The target is a PUA domain-containing protein from the Sulfolobaceae, and the sequence shown may be a single domain of it. Its site combines a helix near the N-terminus with neighboring loops and strands.

Target: MRSEDLRYLVDVLRYQFGEEVAEVLSKALHESTVWRSPSTERIRNVYLNGKLLLVLRAQDNLFSLTPLSGELLAASLPWPKLRVVVREDVAKFIAEGRDVFCRHVVEVDRSLRGGDEAVAVSETGKLLAVGRMNVSGEEVRSYKRGVALSVRRGYAR

Starting design, an 86-residue helical minibinder: MLTRREIQRFAREVVRGMSLERQEAFIRVAIVAKRQGELERFFKGVGRKDRKLSPEAQRALSEGSEEELEALLEEIAREHRERERR

The predicted pose of the binder on its target:
């Protein structure tokens, strides 16, 4: 990866997620390759060892997480940063790709805002899914109904 | 047309509450977006369900020259260096 591209992607990580996430993922970026759209020449996909690590969205030029980046983050970030922690009895359904409802949440990173990328994890910290917050982390625990995290990719094993 | 001071004020209001490192990254990404003609995509990324970029801030980033935004970036970086020396 060119130094210019690496610097830009790290800046987007810092802006979008903050320093802690940027530190974890920047290590992976040093070993990653980028794929550019042929029509726009903009970076779209980031691959680590042939696996999709991150997607840079055409709509807003922000990252979407993948199970690979979600796994790296769930392994390295201080608890509960970037996480929506779900009840164990629903973990299987979230891993299969169902949305996380507010009533399912036992703990959450309170600094998350609506629209933020986040990871759903089990009570033991196992990655279940990646997706986007529907409400803020502060609001999740106040609600009895509604979606907390809209799941984009489940990590079923 | 916004003055230089208005550009700095409204652009700084967007990043208010962010760490200095995150403010620097925000402004650097904004400069790249402006250079590439992609500010509308940048504004969509900043705007979220529970956060909106004010019309004044959008205008400041759009009307601010690259040089004016780079000067703001240097001001933020200087504050960051001064804070680290304490």
């Amino acid at each position: 990866m060119r130094s210019e591209d690496l610097r830009y992607l790290v800046d987007v990580l810092r802006y979008q997620f903050g320093e802690e996430v940027a530190e974890v993922l920047s290590k992976a970026l040093h070993e990653s390759t980028v794929w550019r759209s042929p029509s726009t020449e903009r970076i779209r996909n980031v691959y680590l060892n042939g696996k999709l690590l991150l997607v840079l969205r055409a709509q807003d030029n922000l990252f979407s997480l993948t199970p690979l980046s979600g796994e790296l983050l769930a392994a390295s970030l201080p608890w509960p940063k970037l996480r929506v922690v779900v009840r164990e009895d629903v973990a299987k359904f979230i891993a299969e790709g169902r949305d996380v409802f507010c009533r399912h949440v036992v703990e959450v990173d309170r600094s998350l805002r609506g629209g933020d990328e986040a990871v759903a994890v089990s009570e033991t910290g196992k990655l279940l899914a990646v997706g986007r917050m529907n409400v803020s982390g502060e609001e999740v625990r106040s609600y009895k109904r509604g979606v907390a995290l809209s799941v984009r990719r489940g990590y079923a094993r | 047309m916004l003055t230089r001071r208005e550009i700095q004020r409204f652009a700084r209001e967007v990043v208010r509450g962010m760490s200095l490192e995150r403010q620097e990254a925000f402004i650097r990404v904004a400069i790249v977006a402006k250079r590439q003609g992609e500010l509308e995509r940048f504004f969509k990324g900043v705007g979220r369900k529970d956060r909106k970029l004010s019309p004044e801030a959008q205008r400041a980033l759009s009307e601010g020259s690259e040089e004016e935004l780079e000067a703001l970036l240097e001001e933020i970086a200087r504050e960051h260096r001064e804070r680290e020396r304490r």

The structures and binding changes described here are computed, not measured. Each round makes replacements in the parent, the best design so far. Residues belong to the binder unless marked as the target's.

Round 1 combines E21->H and R48->L. E21 grazes target E19, while R48, in helix 3, forms a salt bridge with target D116 despite lying near target R57 and R132. The pair is predicted to weaken binding greatly. H21 remains marginal and L48 finds no lasting partner, so losing the salt bridge is the likelier cause.

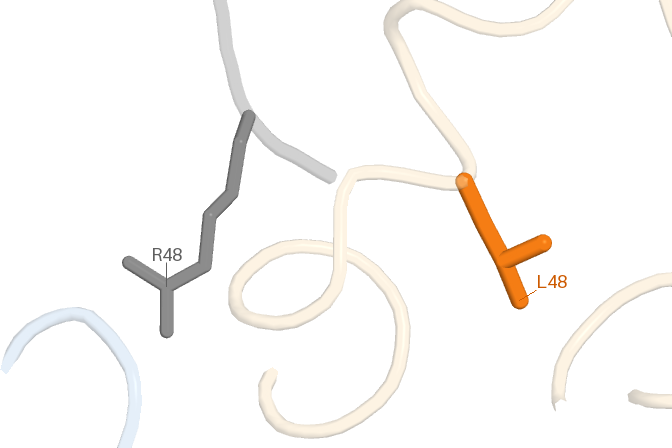
R48->L, with the old side chain gray and the new one orange; target residues, blue in the close-ups, are too distant to appear here. The close-ups each come from a single predicted structure, whose polar contacts are dashed; the text counts only contacts that most of the models share.

Round 2 makes E21->D and R22->M. In helix 2, R22 lies against target Y15 and hydrogen-bonds to the backbone of target Y15 and Q16. This variant scores far below the parent. Methionine cannot make those bonds, and D21 sits near the like charge of target E19. Either could contribute.

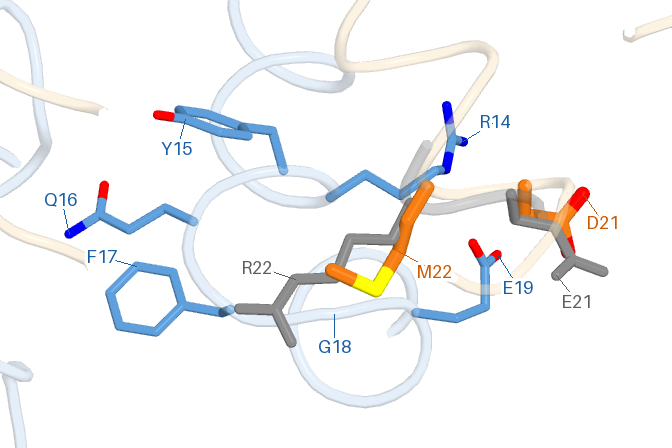
R22->M and E21->D beside target R14 through E19.

Round 3 tries R22->E, F26->M, Q36->E and D50->G. F26 shares target Y15 with R22, Q36 rests on target R42 and bonds to it through the backbone, and the loop residue D50 touches target R113. Predicted binding is essentially unchanged, and the parent stays. E22 loses the hydrogen bonds and G50 loses its contact, but M26 still meets target Y15 and E36 adds a salt bridge to target R42. Gains and losses may cancel.

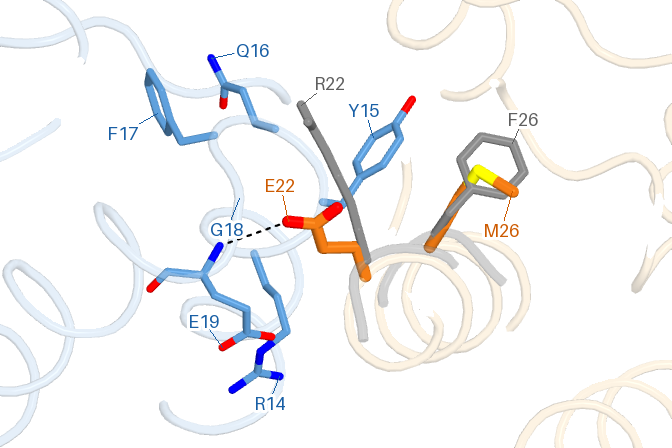
R22->E and F26->M near target R14 through E19.

Round 4 pairs A33->N with K49->M. A33, in helix 2, has no stable partner, and K49, in helix 3, hydrogen-bonds to target N134. The result is expected to be a stronger binder and becomes the parent. N33 hydrogen-bonds to target Y8 and N61, while M49 settles against target Y15, Q16 and L62. An amide plausibly suits the first spot and a flexible hydrophobic chain the second, though their contributions cannot be separated.

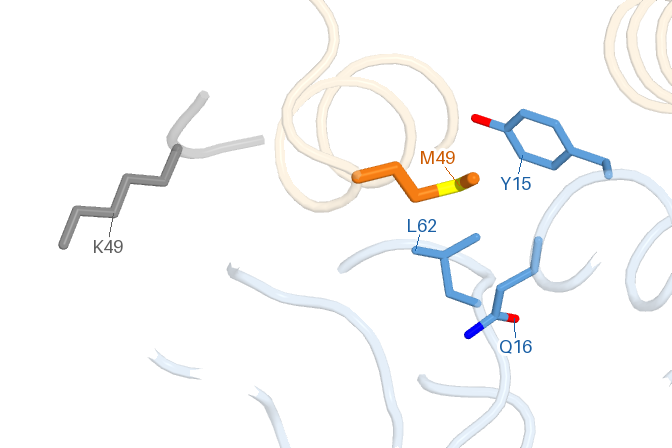
K49->M with target Y15, Q16 and L62, the old binder overlaid on the new pose.

Round 5 introduces A25->V and D50->V. A25 faces target D11, R14 and Y15, and D50 adjoins target R113. Together they are predicted to diminish binding sharply. V25 keeps the same neighbors and V50 only brushes target R113, while R22 loses several contacts. A branched side chain at 25 may crowd the two helices, although V50 could share the blame.

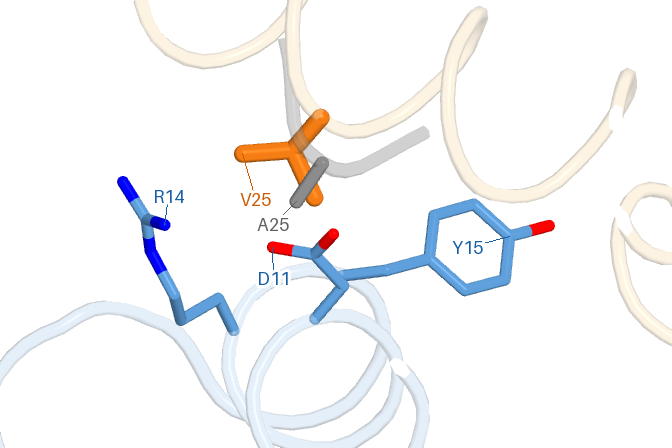
A25->V against target D11, R14 and Y15.

In round 6 the replacements are R28->N and V29->W. R28 forms a salt bridge with target D11, and V29 nestles among target Y8, D11 and V12. The variant scores far below the parent, and no reliable bound arrangement emerges. Tryptophan is probably too large for this space, and asparagine also gives up the charge pairing.

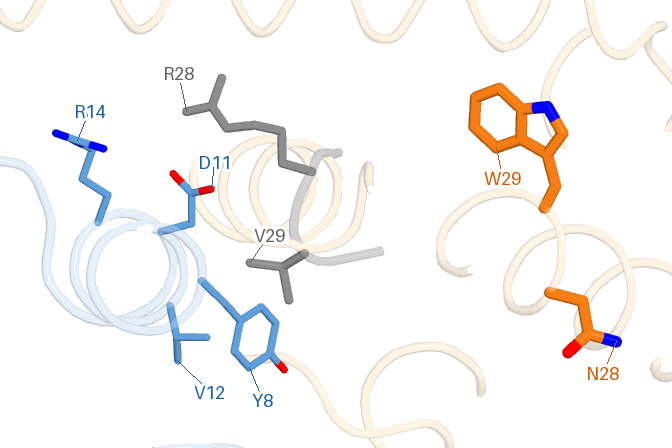
V29->W and R28->N overlaid on the earlier pose, with target Y8, D11, V12 and R14.

Round 7 brings R22->H, V32->I, K44->L and R51->Y. In this parent R22 bonds to the backbone of target R14 through Q16, V32 touches target Y8, K44 touches target D60, and R51 lies near the like-charged target R113. The set is predicted to weaken binding. I32 keeps its contact and Y51 gains packing and a hydrogen bond at target Y15, but H22 and L44 hardly reach the target. Those losses may outweigh the gain.

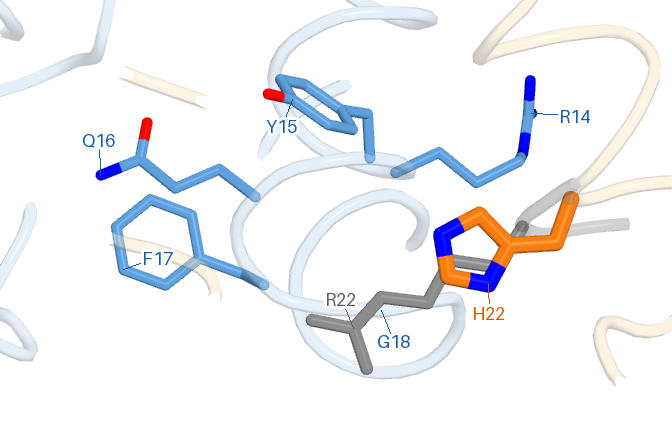
R22->H alongside target R14 through G18.

Round 8 tests R22->W and R28->Y, exchanging the arginines that engage the target helix's backbone and target D11. The variant scores level with the parent and is not kept. W22 retains packing and a backbone hydrogen bond at target Y15, and Y28 spreads over target R7, Y8 and D11. Aromatic contact apparently can stand in for the salt bridge, which points toward W29 as the main problem in round 6.

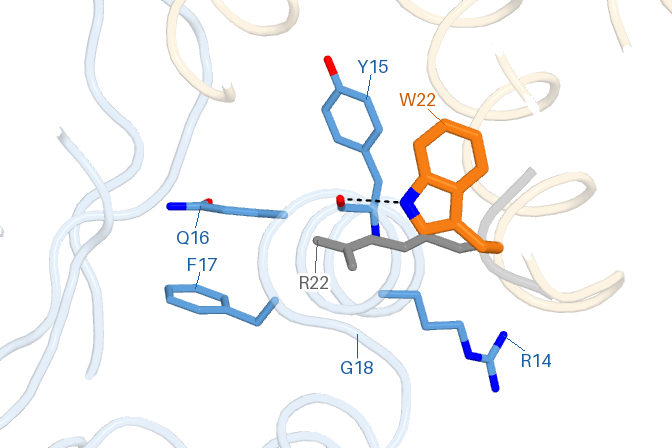
R22->W alongside target R14 through G18.

Round 9 combines Q36->E, R41->K, D50->G and R85->A. Q36 has a backbone bond with target R42, and R41, in helix 3, touches target Q59 and bonds to the backbone of target A58. D50 meets target R113, while R85 has no regular partner. The combination is predicted to boost binding, and all four carry forward. E36 adds a salt bridge to target R42, and K41 keeps its bond while lying along target A58 through N61. G50 and A85 offer little or no contact. Since E36 and G50 were part of the neutral round 3, the fit of K41 may matter, but it is not tested alone.

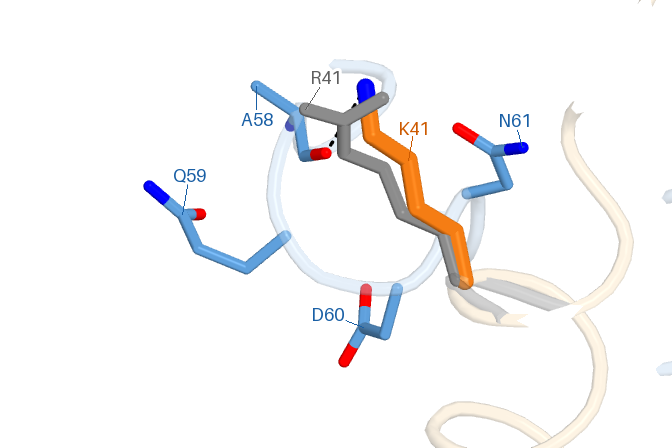
R41->K beside target A58, Q59, D60 and N61.

Round 10 makes A25->S and N33->L. A25 rests on target D11 and R14, and N33 links target Y8 and N61. This design is expected to be a weaker binder. S25 adds hydrogen bonds to both its neighbors, but L33 only leans on target N61, and E38 loses its own bond to that residue. Disruption of this polar network is the likely cost.

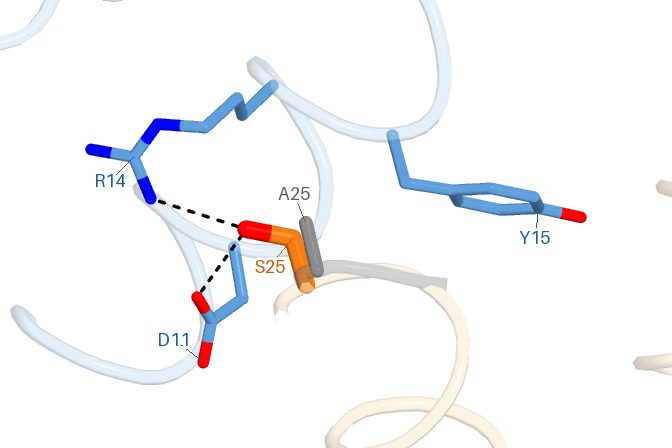
A25->S between target D11, R14 and Y15.

Round 11 tries F26->W at target Y15 and K41->E along the loop from target A58 to N61. The variant scores below the parent. W26 still meets the tyrosine, whereas E41 loses the backbone bond and touches only target Q59 and D60. An acid beside an aspartate may be unfavorable, but the bulk of W26 could also be responsible.

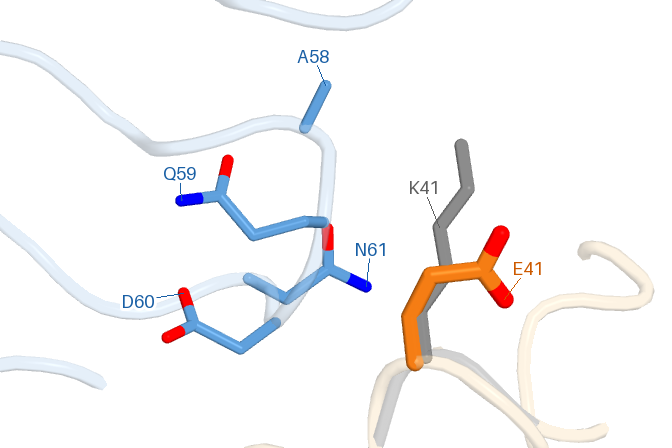
K41->E beside target A58, Q59, D60 and N61.

Round 12 joins E21->Q and R48->K with A25->S and K41->E. E21 skims target E19, R48 now forms its salt bridge with target D60, and A25 and K41 sit as before. Predicted binding holds steady, so the parent remains. Q21 reaches target R14, K48 preserves the salt bridge, and S25 and E41 repeat their earlier contacts. Both can evidently be accommodated, which shifts suspicion toward L33 and W26 in the preceding rounds, unless other changes compensate here.

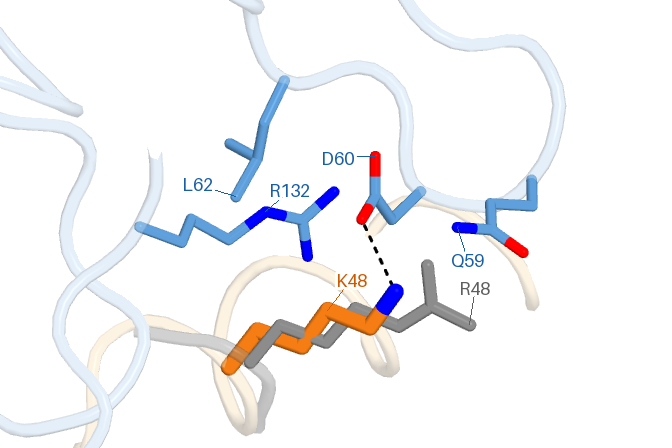
R48->K with target Q59, D60, L62 and R132.

Round 13 pairs V29->F with G45->W. V29 fits against target Y8, D11 and V12, and G45, in helix 3, just reaches target Y15, D60 and L62. These replacements are predicted to diminish binding severely, leaving no dependable pose. Both put rings where little room seems available, and the result echoes that of W29.

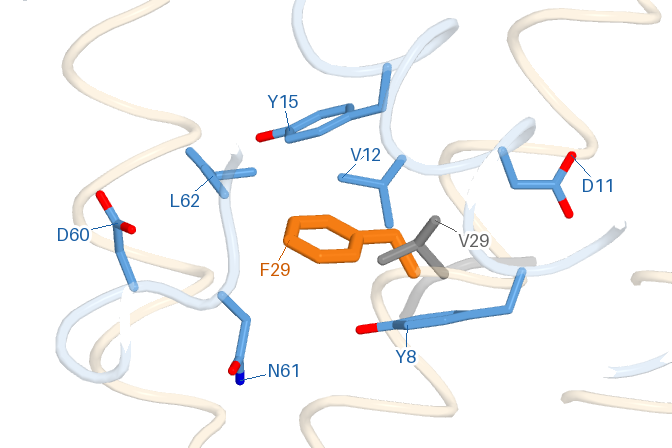
V29->F among target Y8, D11, V12, Y15, D60, N61 and L62.

Round 14 makes R22->K and F26->L. R22 bonds to the backbone of target Y15 and Q16, and F26 lies on target Y15. The variant scores about even with the parent and is set aside. K22 loses the bonds, while L26 maintains the packing. As in round 3, the bonds from R22 appear dispensable, casting more suspicion on D21 in round 2.

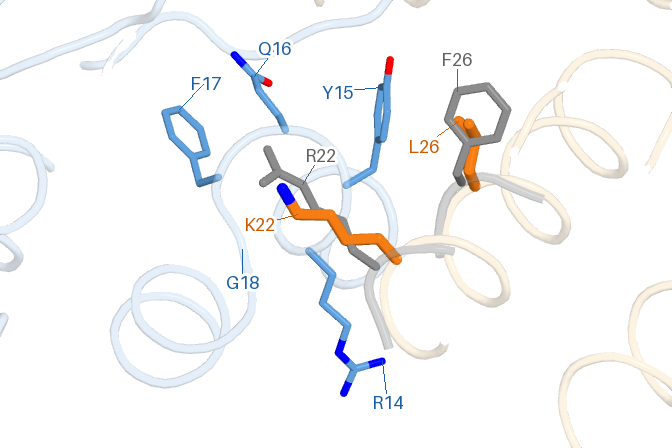
R22->K and F26->L near target R14 through G18.

Round 15 introduces A11->V in helix 1 and F43->L in helix 3, where neither old residue consistently touches the target. The pair is predicted to strengthen binding and is kept. The new side chains make no steady contact either, but F42 now meets target L62 and V46 meets target Y15, while E36 and K41 lose some packing. Repacking within the binder may reposition helix 3, though the contacts alone do not explain the gain.

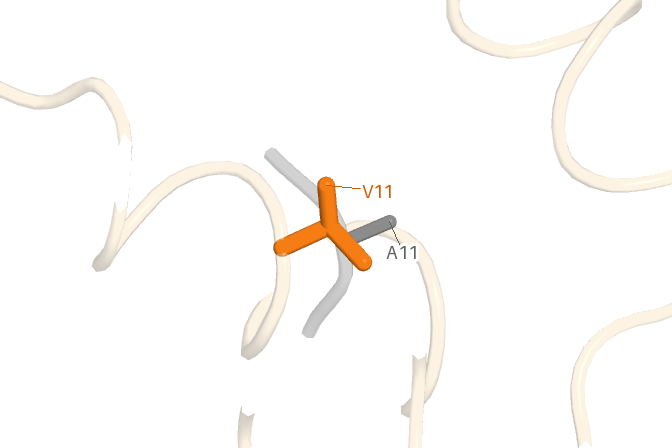
A11->V, with no target residue near enough to be drawn.

This design is the best overall. It carries the replacements from rounds 4, 9 and 15, has a confidently modelled interface, and is expected to bind far more strongly than the start.

Final design: MLTRREIQRFVREVVRGMSLERQEAFIRVAIVNKREGELEKFLKGVGRMGRKLSPEAQRALSEGSEEELEALLEEIAREHREREAR

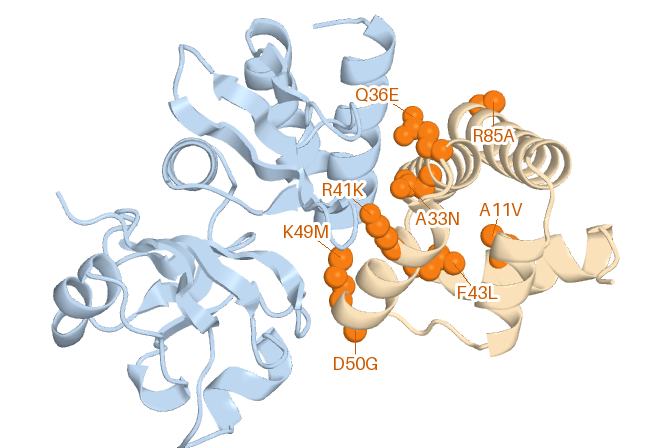
The final complex, with the target pale blue, the binder pale orange and side chains that differ from the start as orange spheres.

The predictions favor a hydrophobic cluster around target Y15 and L62, supplied by M18, F26, F42, V46 and M49. Methionine or leucine also appears acceptable at 26. Against the target helix they favor compact side chains: alanine or serine at 25, and valine at 29. At the polar edge they favor asparagine at 33 to link target Y8 and N61, glutamates at 36 and 38 beside target R42, and lysine at 41 by target Q59. Position 48 seems best kept positive, while 22 and 28 tolerate some alternatives to arginine.

The features to avoid, each inferred from combined replacements, are large rings at 29 and 45, valine at 25, leucine at 33 or 48, and possibly aspartate at 21 or tryptophan at 26.